Engineer: A tryptophan on one of the target's helices has side chains from across the binder gathered around it. The target is an acyltransferase from Flavobacterium, possibly a single domain of it, and the binder is a 63-residue minibinder.

Target sequence: MIIKRLKRAKLIFSRHKIAWRWIFLNSIVTPMYSKHLRAFILRKMGSKIAKGVSIYRNCYIWDGSKIEIETGSTIGFKVHLDDRRGIKIGKNVTIASEVMIWTLHHDYNDIHFKAIGAPVIVEDYVWICSRAIILPGVTIGEGAVIASGSVVTKDVAAWTVVGGVPAKKISERERKQYDYTPNEYWIPFV

Starting binder: SEIDEMIEDGKLNAKKMIKFAKRILAEEGFSEAEKEDFKNFVKGLIKMFNPEVTDEELDAALN

The predicted pose of the binder on its target:
Amino acid sequence: MIIKRLKRAKLIFSRHKIAWRWIFLNSIVTPMYSKHLRAFILRKMGSKIAKGVSIYRNCYIWDGSKIEIETGSTIGFKVHLDDRRGIKIGKNVTIASEVMIWTLHHDYNDIHFKAIGAPVIVEDYVWICSRAIILPGVTIGEGAVIASGSVVTKDVAAWTVVGGVPAKKISERERKQYDYTPNEYWIPFV
Amino acid sequence: SEIDEMIEDGKLNAKKMIKFAKRILAEEGFSEAEKEDFKNFVKGLIKMFNPEVTDEELDAALN
Repeated sequence: MIIKRLKRAKLIFSRHKIAWRWIFLNSIVTPMYSKHLRAFILRKMGSKIAKGVSIYRNCYIWDGSKIEIETGSTIGFKVHLDDRRGIKIGKNVTIASEVMIWTLHHDYNDIHFKAIGAPVIVEDYVWICSRAIILPGVTIGEGAVIASGSVVTKDVAAWTVVGGVPAKKISERERKQYDYTPNEYWIPFV
Repeated sequence: SEIDEMIEDGKLNAKKMIKFAKRILAEEGFSEAEKEDFKNFVKGLIKMFNPEVTDEELDAALN
């Protein structure tokens, strides 16, 4: 197992700068304990990470240059961030652990298996619960809630609770003056 | 980008990685603990590609 993984890693390293970028991100940047340095390096790579954002440890990041996150938001442990076509995350968003956001996939009806993709946009006060999967090109409207384990294939209207596979409307989220800032619950060393 | 330039002919250019790391370590506004965190991961990755390099050599190179 480990020897075969090392041989595959050497092959990847001998091929392409893109493979190295992925390894740099996911072997140094995302497993660091310092969230401040993690965000700083992502900014140096081209991402727009506002102050007052926490990106927790061990996320998987595909590009590192096309993530935008506005203030107050948190990205949980082991979140998959496929930013190859861009991810924009608004203010005071909670993305729980093990969520996957994809911006690129393949057309299974294309005879050449062509890659296609589009950005994902997550608006203010959205809550994406653990292990949800967000497909390319989806916009999640302000204040929406995505239930745990859901697969979101289409845009979600503001202040709507969705769930399931594929995700469908369950209820509406009450429009209250929510006063939370997810990043206020920042945990050190993670 | 600078990150992309660290790979040459399928091999890690440790000199370029150390140069990048030293620039990060020179930034103000990070604690010694945060810089040590970063250093540990950088050293680990360099040693994986260059297993004969010692921590003492890497510490000297990283300042």

Analyst: That is target Trp20. The site continues across Phe24 and Ile28, through a loop from Pro31 to Ser34, to a helix bearing His36, Leu37 and Phe40. All structures and changes in binding here come from computation, not measurement.

Engineer: Each step builds on the best design so far. What does D4Q do? Binder Asp4 lies against target Lys17 and forms a salt bridge with Arg21.

Analyst: Predicted binding is weaker, so Asp4 stays. The variant cannot be placed reliably on the target. Glutamine can hydrogen bond but is uncharged, so losing the salt bridge is the likely cost.

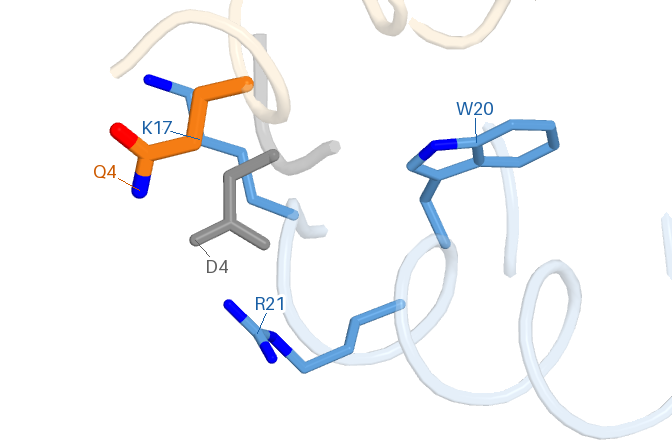
D4Q, laid onto the earlier pose, with the old side chain gray, the new one orange, and target Lys17, Trp20 and Arg21 blue. Dashes in these pictures mark polar contacts in a single prediction; some don't hold up in repeat predictions, and the text doesn't count them.

Engineer: What about I24V? Ile24, in the binder's second helix, rests on target Phe40.

Analyst: It ranks about the same and is not kept. Valine is one carbon smaller, but the pose is uncertain, so contacts cannot explain the result.

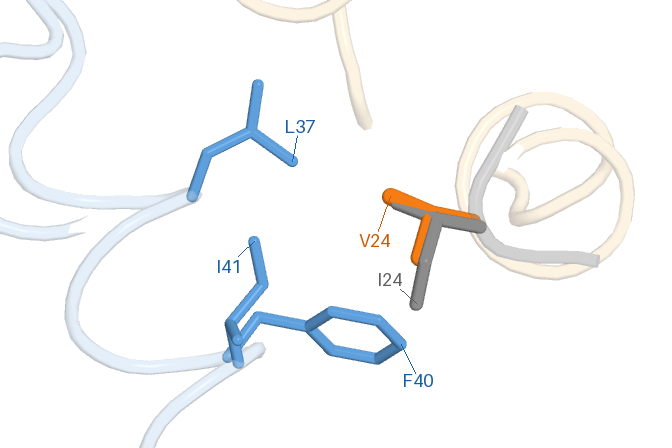
I24V beside target Leu37, Phe40 and Ile41.

Engineer: And S1N, where the binder's first residue only grazes target Arg21?

Analyst: Predicted affinity is essentially unchanged, and Ser1 remains. Asparagine makes the same glancing contact, which suggests that neither polar side chain contributes much.

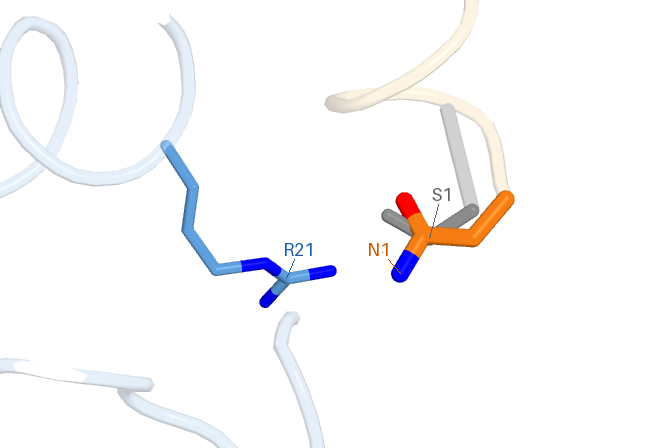
S1N near target Arg21.

Engineer: How does S1D+F30W+F38V fare? Besides Ser1, it changes binder Phe30, which touches target His36, Leu37 and Phe40, and binder Phe38, which touches target Ile28, Met32 and Ile41.

Analyst: It is a poorer predicted binder and is dropped. No dependable pose emerges. Tryptophan may crowd its neighbours, or valine may leave a gap, but the edits cannot be judged separately.

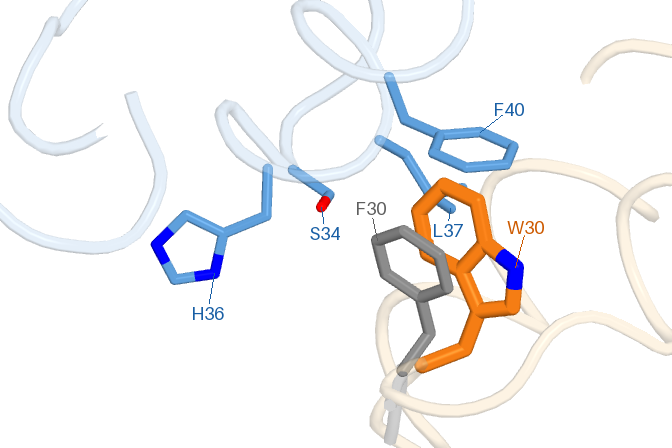
F30W, laid onto the earlier pose, with target Ser34, His36, Leu37 and Phe40.

Engineer: What of M6L+E34P? Binder Met6 leans on target Trp20, and binder Glu34 hydrogen bonds to target Ser34.

Analyst: The pair ranks lower and is set aside. Its placement is unclear. Proline cannot replace glutamate's side-chain hydrogen bond and constrains the backbone, while branched leucine may fit the tryptophan less well. Either could be responsible.

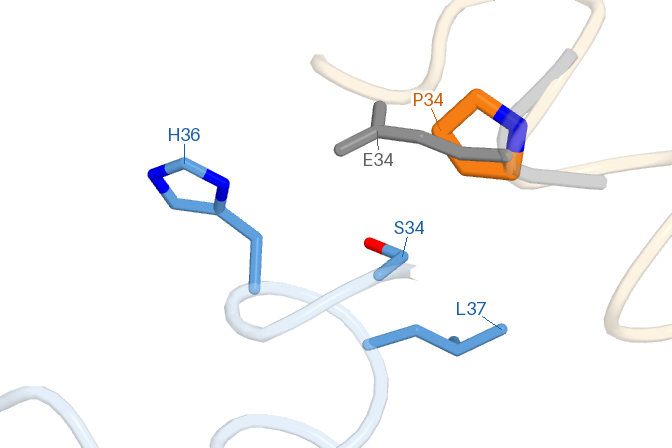
E34P with target Ser34, His36 and Leu37.

Engineer: Then S1T+E5D+G10E? Binder Ser1 skims target Arg21, binder Glu5 forms a salt bridge with target Lys17, and binder Gly10 sits in a loop without a lasting contact.

Analyst: Predicted affinity falls, so the starting design stands. The pose is unreliable. The shorter aspartate might not reach the lysine, or the loop might need glycine's backbone freedom.

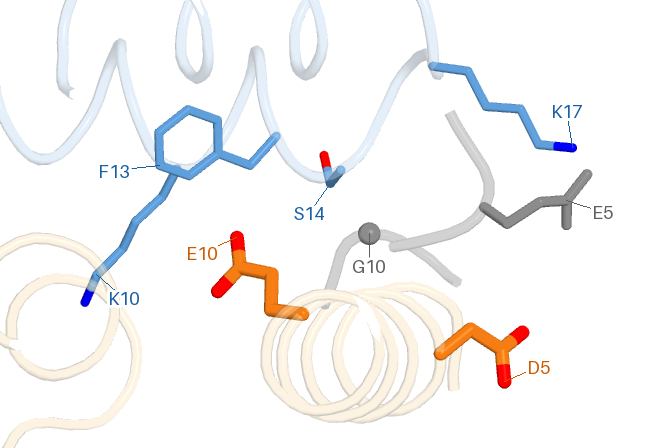
G10E and E5D, laid onto the earlier pose, with target Lys10, Phe13, Ser14 and Lys17.

Engineer: What happens with E5D+F30N? It shortens the same partner of target Lys17 and removes the binder's ring from target His36, Leu37 and Phe40.

Analyst: Predicted binding is weaker, and neither edit is kept. Again there is no trustworthy pose. E5D is shared with the previous step, which makes it a suspect, but lost hydrophobic contact at binder position 30 is also plausible.

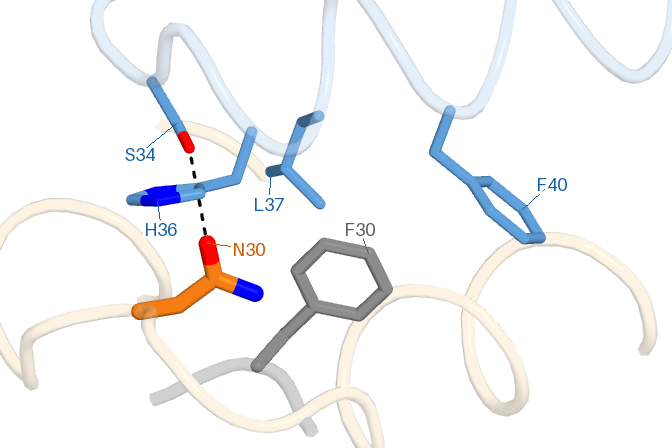
F30N with target Ser34, His36, Leu37 and Phe40.

Engineer: How about D4Y+G10Y+V42Y? Binder Asp4 pairs with target Arg21, binder Gly10 has no steady partner, and binder Val42 just brushes target Ile28.

Analyst: This ranks lower and is discarded. It has no well-defined position on the target. As with D4Q, the charge facing Arg21 is gone, which may be enough, though three bulky rings could also disturb the binder's fold.

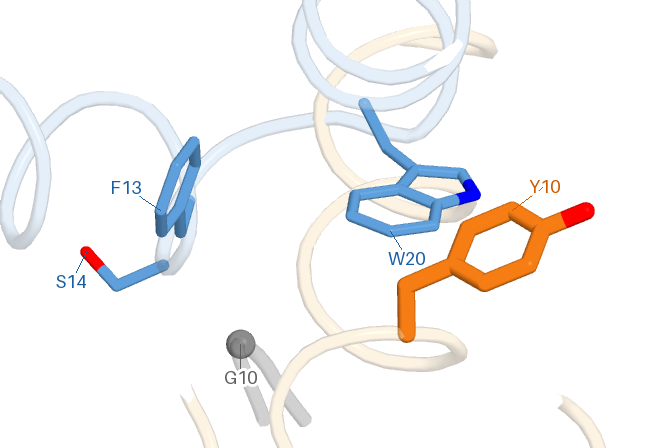
G10Y, laid onto the earlier pose, with target Phe13, Ser14 and Trp20.

Engineer: What does F41R do? Phe41, in the binder's third helix, lies against target Ile28, Pro31 and Met32.

Analyst: Predicted binding is far stronger, and this becomes the best design so far. Arginine keeps those contacts and adds a hydrogen bond to the backbone of target Pro31. Its long stem probably stands in for the ring while its tip anchors the target loop. The gain comes despite the like charge of target Arg57 nearby, and despite binder Asp37 losing its contact with target Met32 and its hydrogen bond to the Ser34 backbone.

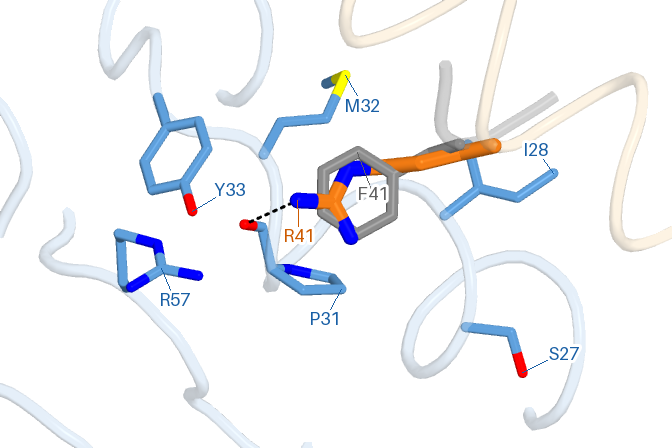
F41R among target Ser27, Ile28, Pro31, Met32, Tyr33 and Arg57.

Engineer: With Arg41 in the binder, what about I3V+M17F? Binder Ile3 has a backbone hydrogen bond to target Trp20 and touches Phe24 and Met45. Binder Met17 meets target Trp20 and Phe24.

Analyst: The ranking hardly moves, so neither is adopted. Valine preserves isoleucine's contacts, and phenylalanine reaches target Ile28 as well as the old partners. Extra contact evidently need not improve a design.

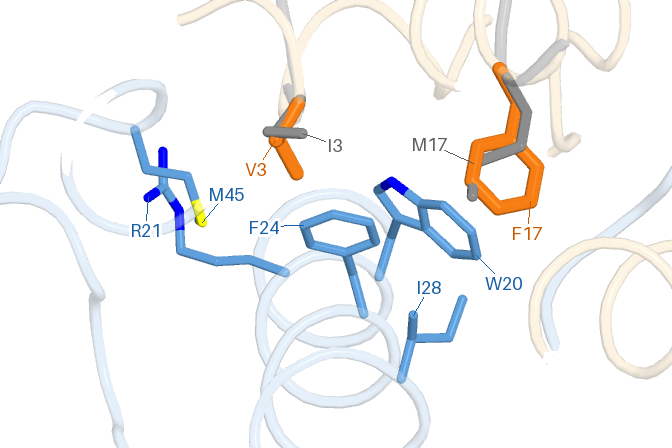
I3V and M17F, with the old binder laid onto the new pose, beside target Trp20, Arg21, Phe24, Ile28 and Met45.

Engineer: And F30V+E34H? Binder Phe30 covers target His36, Leu37 and Phe40, while binder Glu34 hydrogen bonds to target Ser34.

Analyst: Predicted binding is comparable, and the pair is not carried forward. Valine loses target Phe40, and histidine sits against target Tyr33 and Ser34 without the hydrogen bond. Among other shifts, binder Glu27 gains a hydrogen bond to target His36, so gains and losses may cancel.

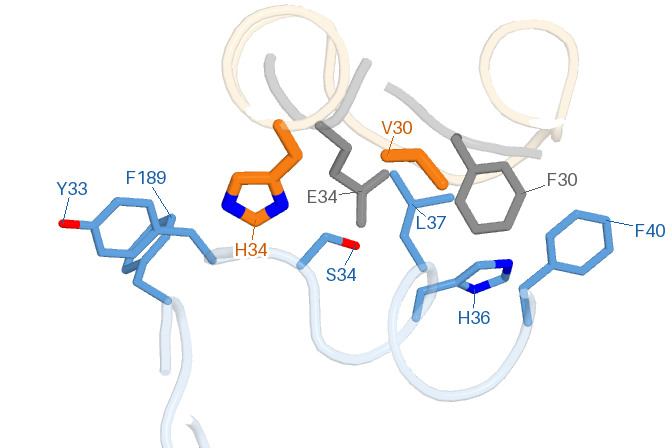
F30V and E34H with target Tyr33, Ser34, His36, Leu37, Phe40 and Phe189.

Engineer: What comes of I3V+I24V+F30D? Binder Ile3 contacts target Trp20, Phe24 and Met45. Binder Ile24 and Phe30 share target Phe40, with Phe30 also on target His36 and Leu37.

Analyst: It ranks higher, and all three edits join the best design so far. Binder Val3 holds the same contacts, and Val24 touches target Leu37, Phe40 and Ile41. Binder Asp30 leaves target Phe40 but hydrogen bonds to Ser34 and His36, as binder Glu34 gives up its bond to that serine. Binder Phe20 also gains target Ile41 and Lys44.

Both valines appeared in steps that changed little, so aspartate's fit to this polar patch is a tempting explanation, but no variant isolates it.

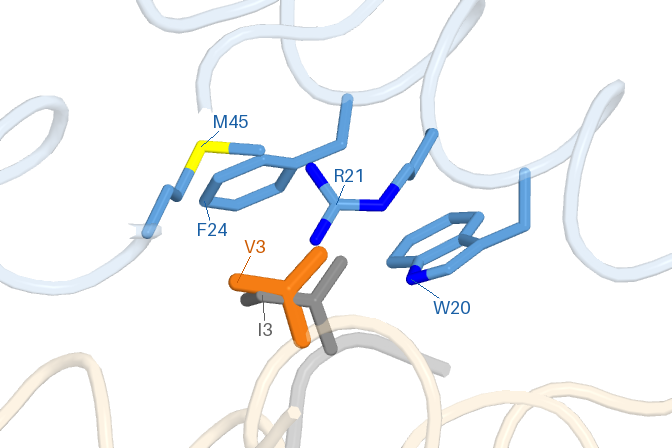
I3V with target Trp20, Arg21, Phe24 and Met45.

Engineer: How does F38L do? Binder Phe38 now rests on target Ile28.

Analyst: Predicted affinity falls, so Phe38 stays. Leucine only skims target Ile28, Met32 and Leu37, and binder Arg41 loses its own contact with Ile28. The larger ring probably fills this space and supports the arginine.

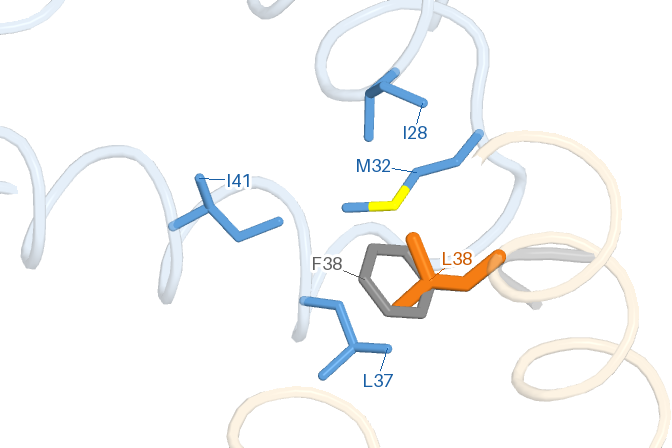
F38L with target Ile28, Met32, Leu37 and Ile41.

Engineer: What about M6F, where binder Met6 lies on target Trp20?

Analyst: It is about as good a predicted binder, and Met6 remains. The ring touches target Trp20 and Phe24, but binder Ile7 loses target Lys17, perhaps offsetting the gain.

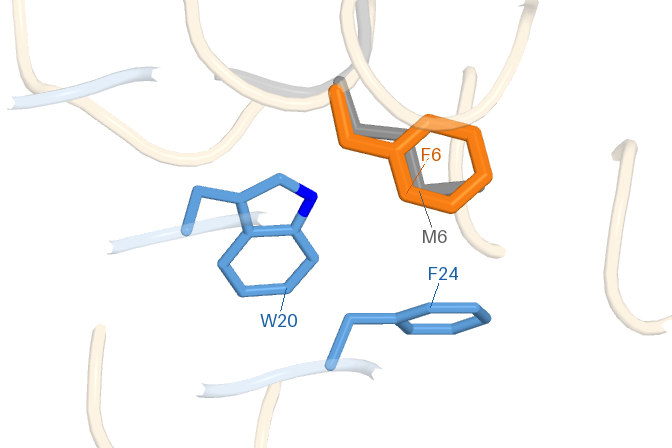
M6F with target Trp20 and Phe24.

Engineer: And V42T? Binder Val42 makes only faint contact with target Ile28.

Analyst: Predicted affinity holds level, and the edit is left behind. Threonine has a similar shape and just as faint a contact, so its hydroxyl seems to matter little.

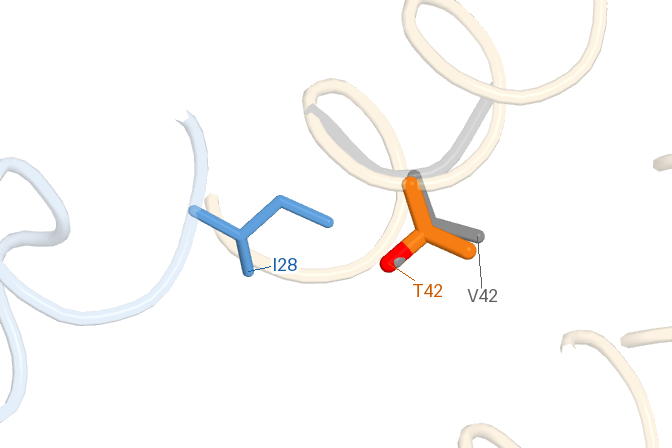
V42T near target Ile28.

Engineer: What does V3I+R41M do? Binder Val3 contacts target Trp20, Phe24 and Met45. Binder Arg41 lies along target Ile28, Pro31 and Met32 and bonds to the Pro31 backbone.

Analyst: It ranks far lower and is rejected. No reliable pose remains. Ile3 was present when F41R improved the design, so suspicion falls mainly on R41M. Methionine is long and flexible but, like phenylalanine, has no side-chain hydrogen bond donor.

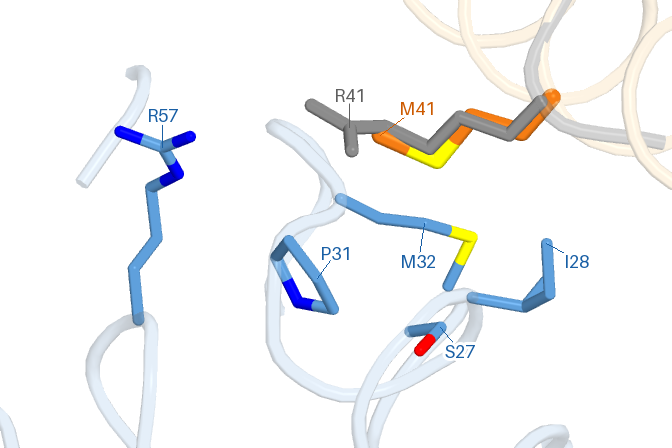
R41M with target Ser27, Ile28, Pro31, Met32 and Arg57.

Engineer: How about I7M+M17L? Binder Ile7 touches target Lys17 and Trp20, and binder Met17 touches target Trp20 and Phe24.

Analyst: Predicted affinity rises, and both edits are kept. Binder Met7 adds target His16, while Leu17 keeps target Trp20 but loses Phe24. Binder Glu5 regains its salt bridge with target Lys17, which had lapsed along the way, and binder Asp9 meets target Phe13. Methionine's reach may help seat this stretch along the target helix, though the credit belongs to the pair.

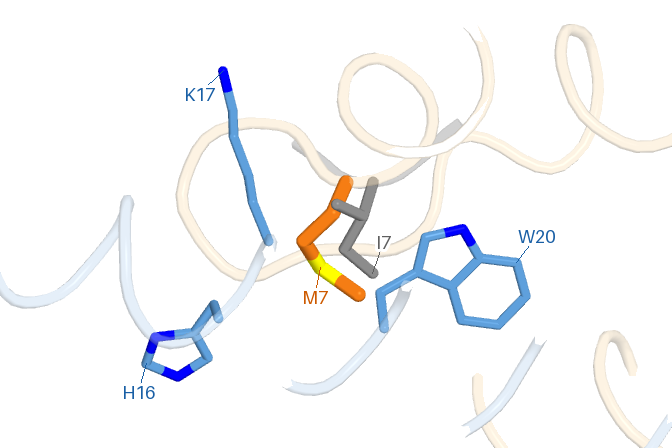
I7M with target His16, Lys17 and Trp20.

Engineer: Which design is best overall?

Analyst: That one, which carries I3V+I7M+M17L+I24V+F30D+F41R. It ranks far higher than the start, and its interface is predicted with confidence.

Final binder: SEVDEMMEDGKLNAKKLIKFAKRVLAEEGDSEAEKEDFKNRVKGLIKMFNPEVTDEELDAALN

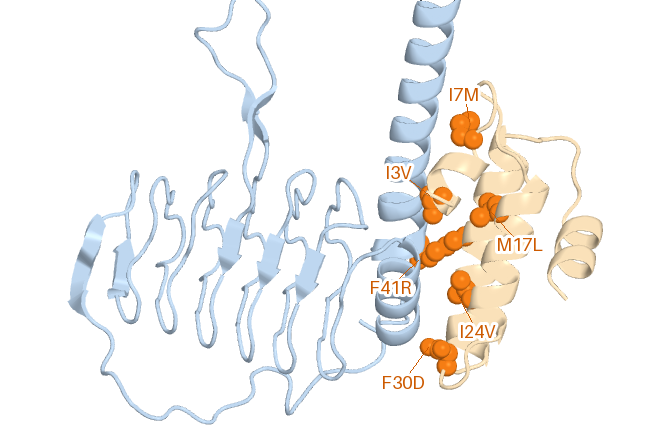
The whole final complex, with the target pale blue, the binder pale orange, and side chains that differ from the start as orange spheres.

Engineer: So what does this target want from a binder?

Analyst: The predictions most clearly favor arginine at binder position 41, lying across target Ile28 and Met32 and hydrogen bonding to the Pro31 backbone, with the ring of binder Phe38 beside it.

Around target Trp20 they favor a hydrophobic cluster, here binder Val3, Met6, Met7, Leu12, Leu17, Leu45 and Phe49. Binder Phe20 and Val24 extend that cover toward target Phe40 and Ile41. Acidic side chains suit the edges: binder Asp4 faces target Arg21, binder Glu5 faces target Lys17, and binder Asp30 bonds to target Ser34 and His36. Of those three positions, only 4 was changed alone.

The predictions argue against neutralizing binder Asp4, shrinking Phe38, or putting a purely hydrophobic side chain at position 41. Adding rings at binder positions 6 and 17 brings no evident benefit, nor do mild swaps at the peripheral positions 1 and 42.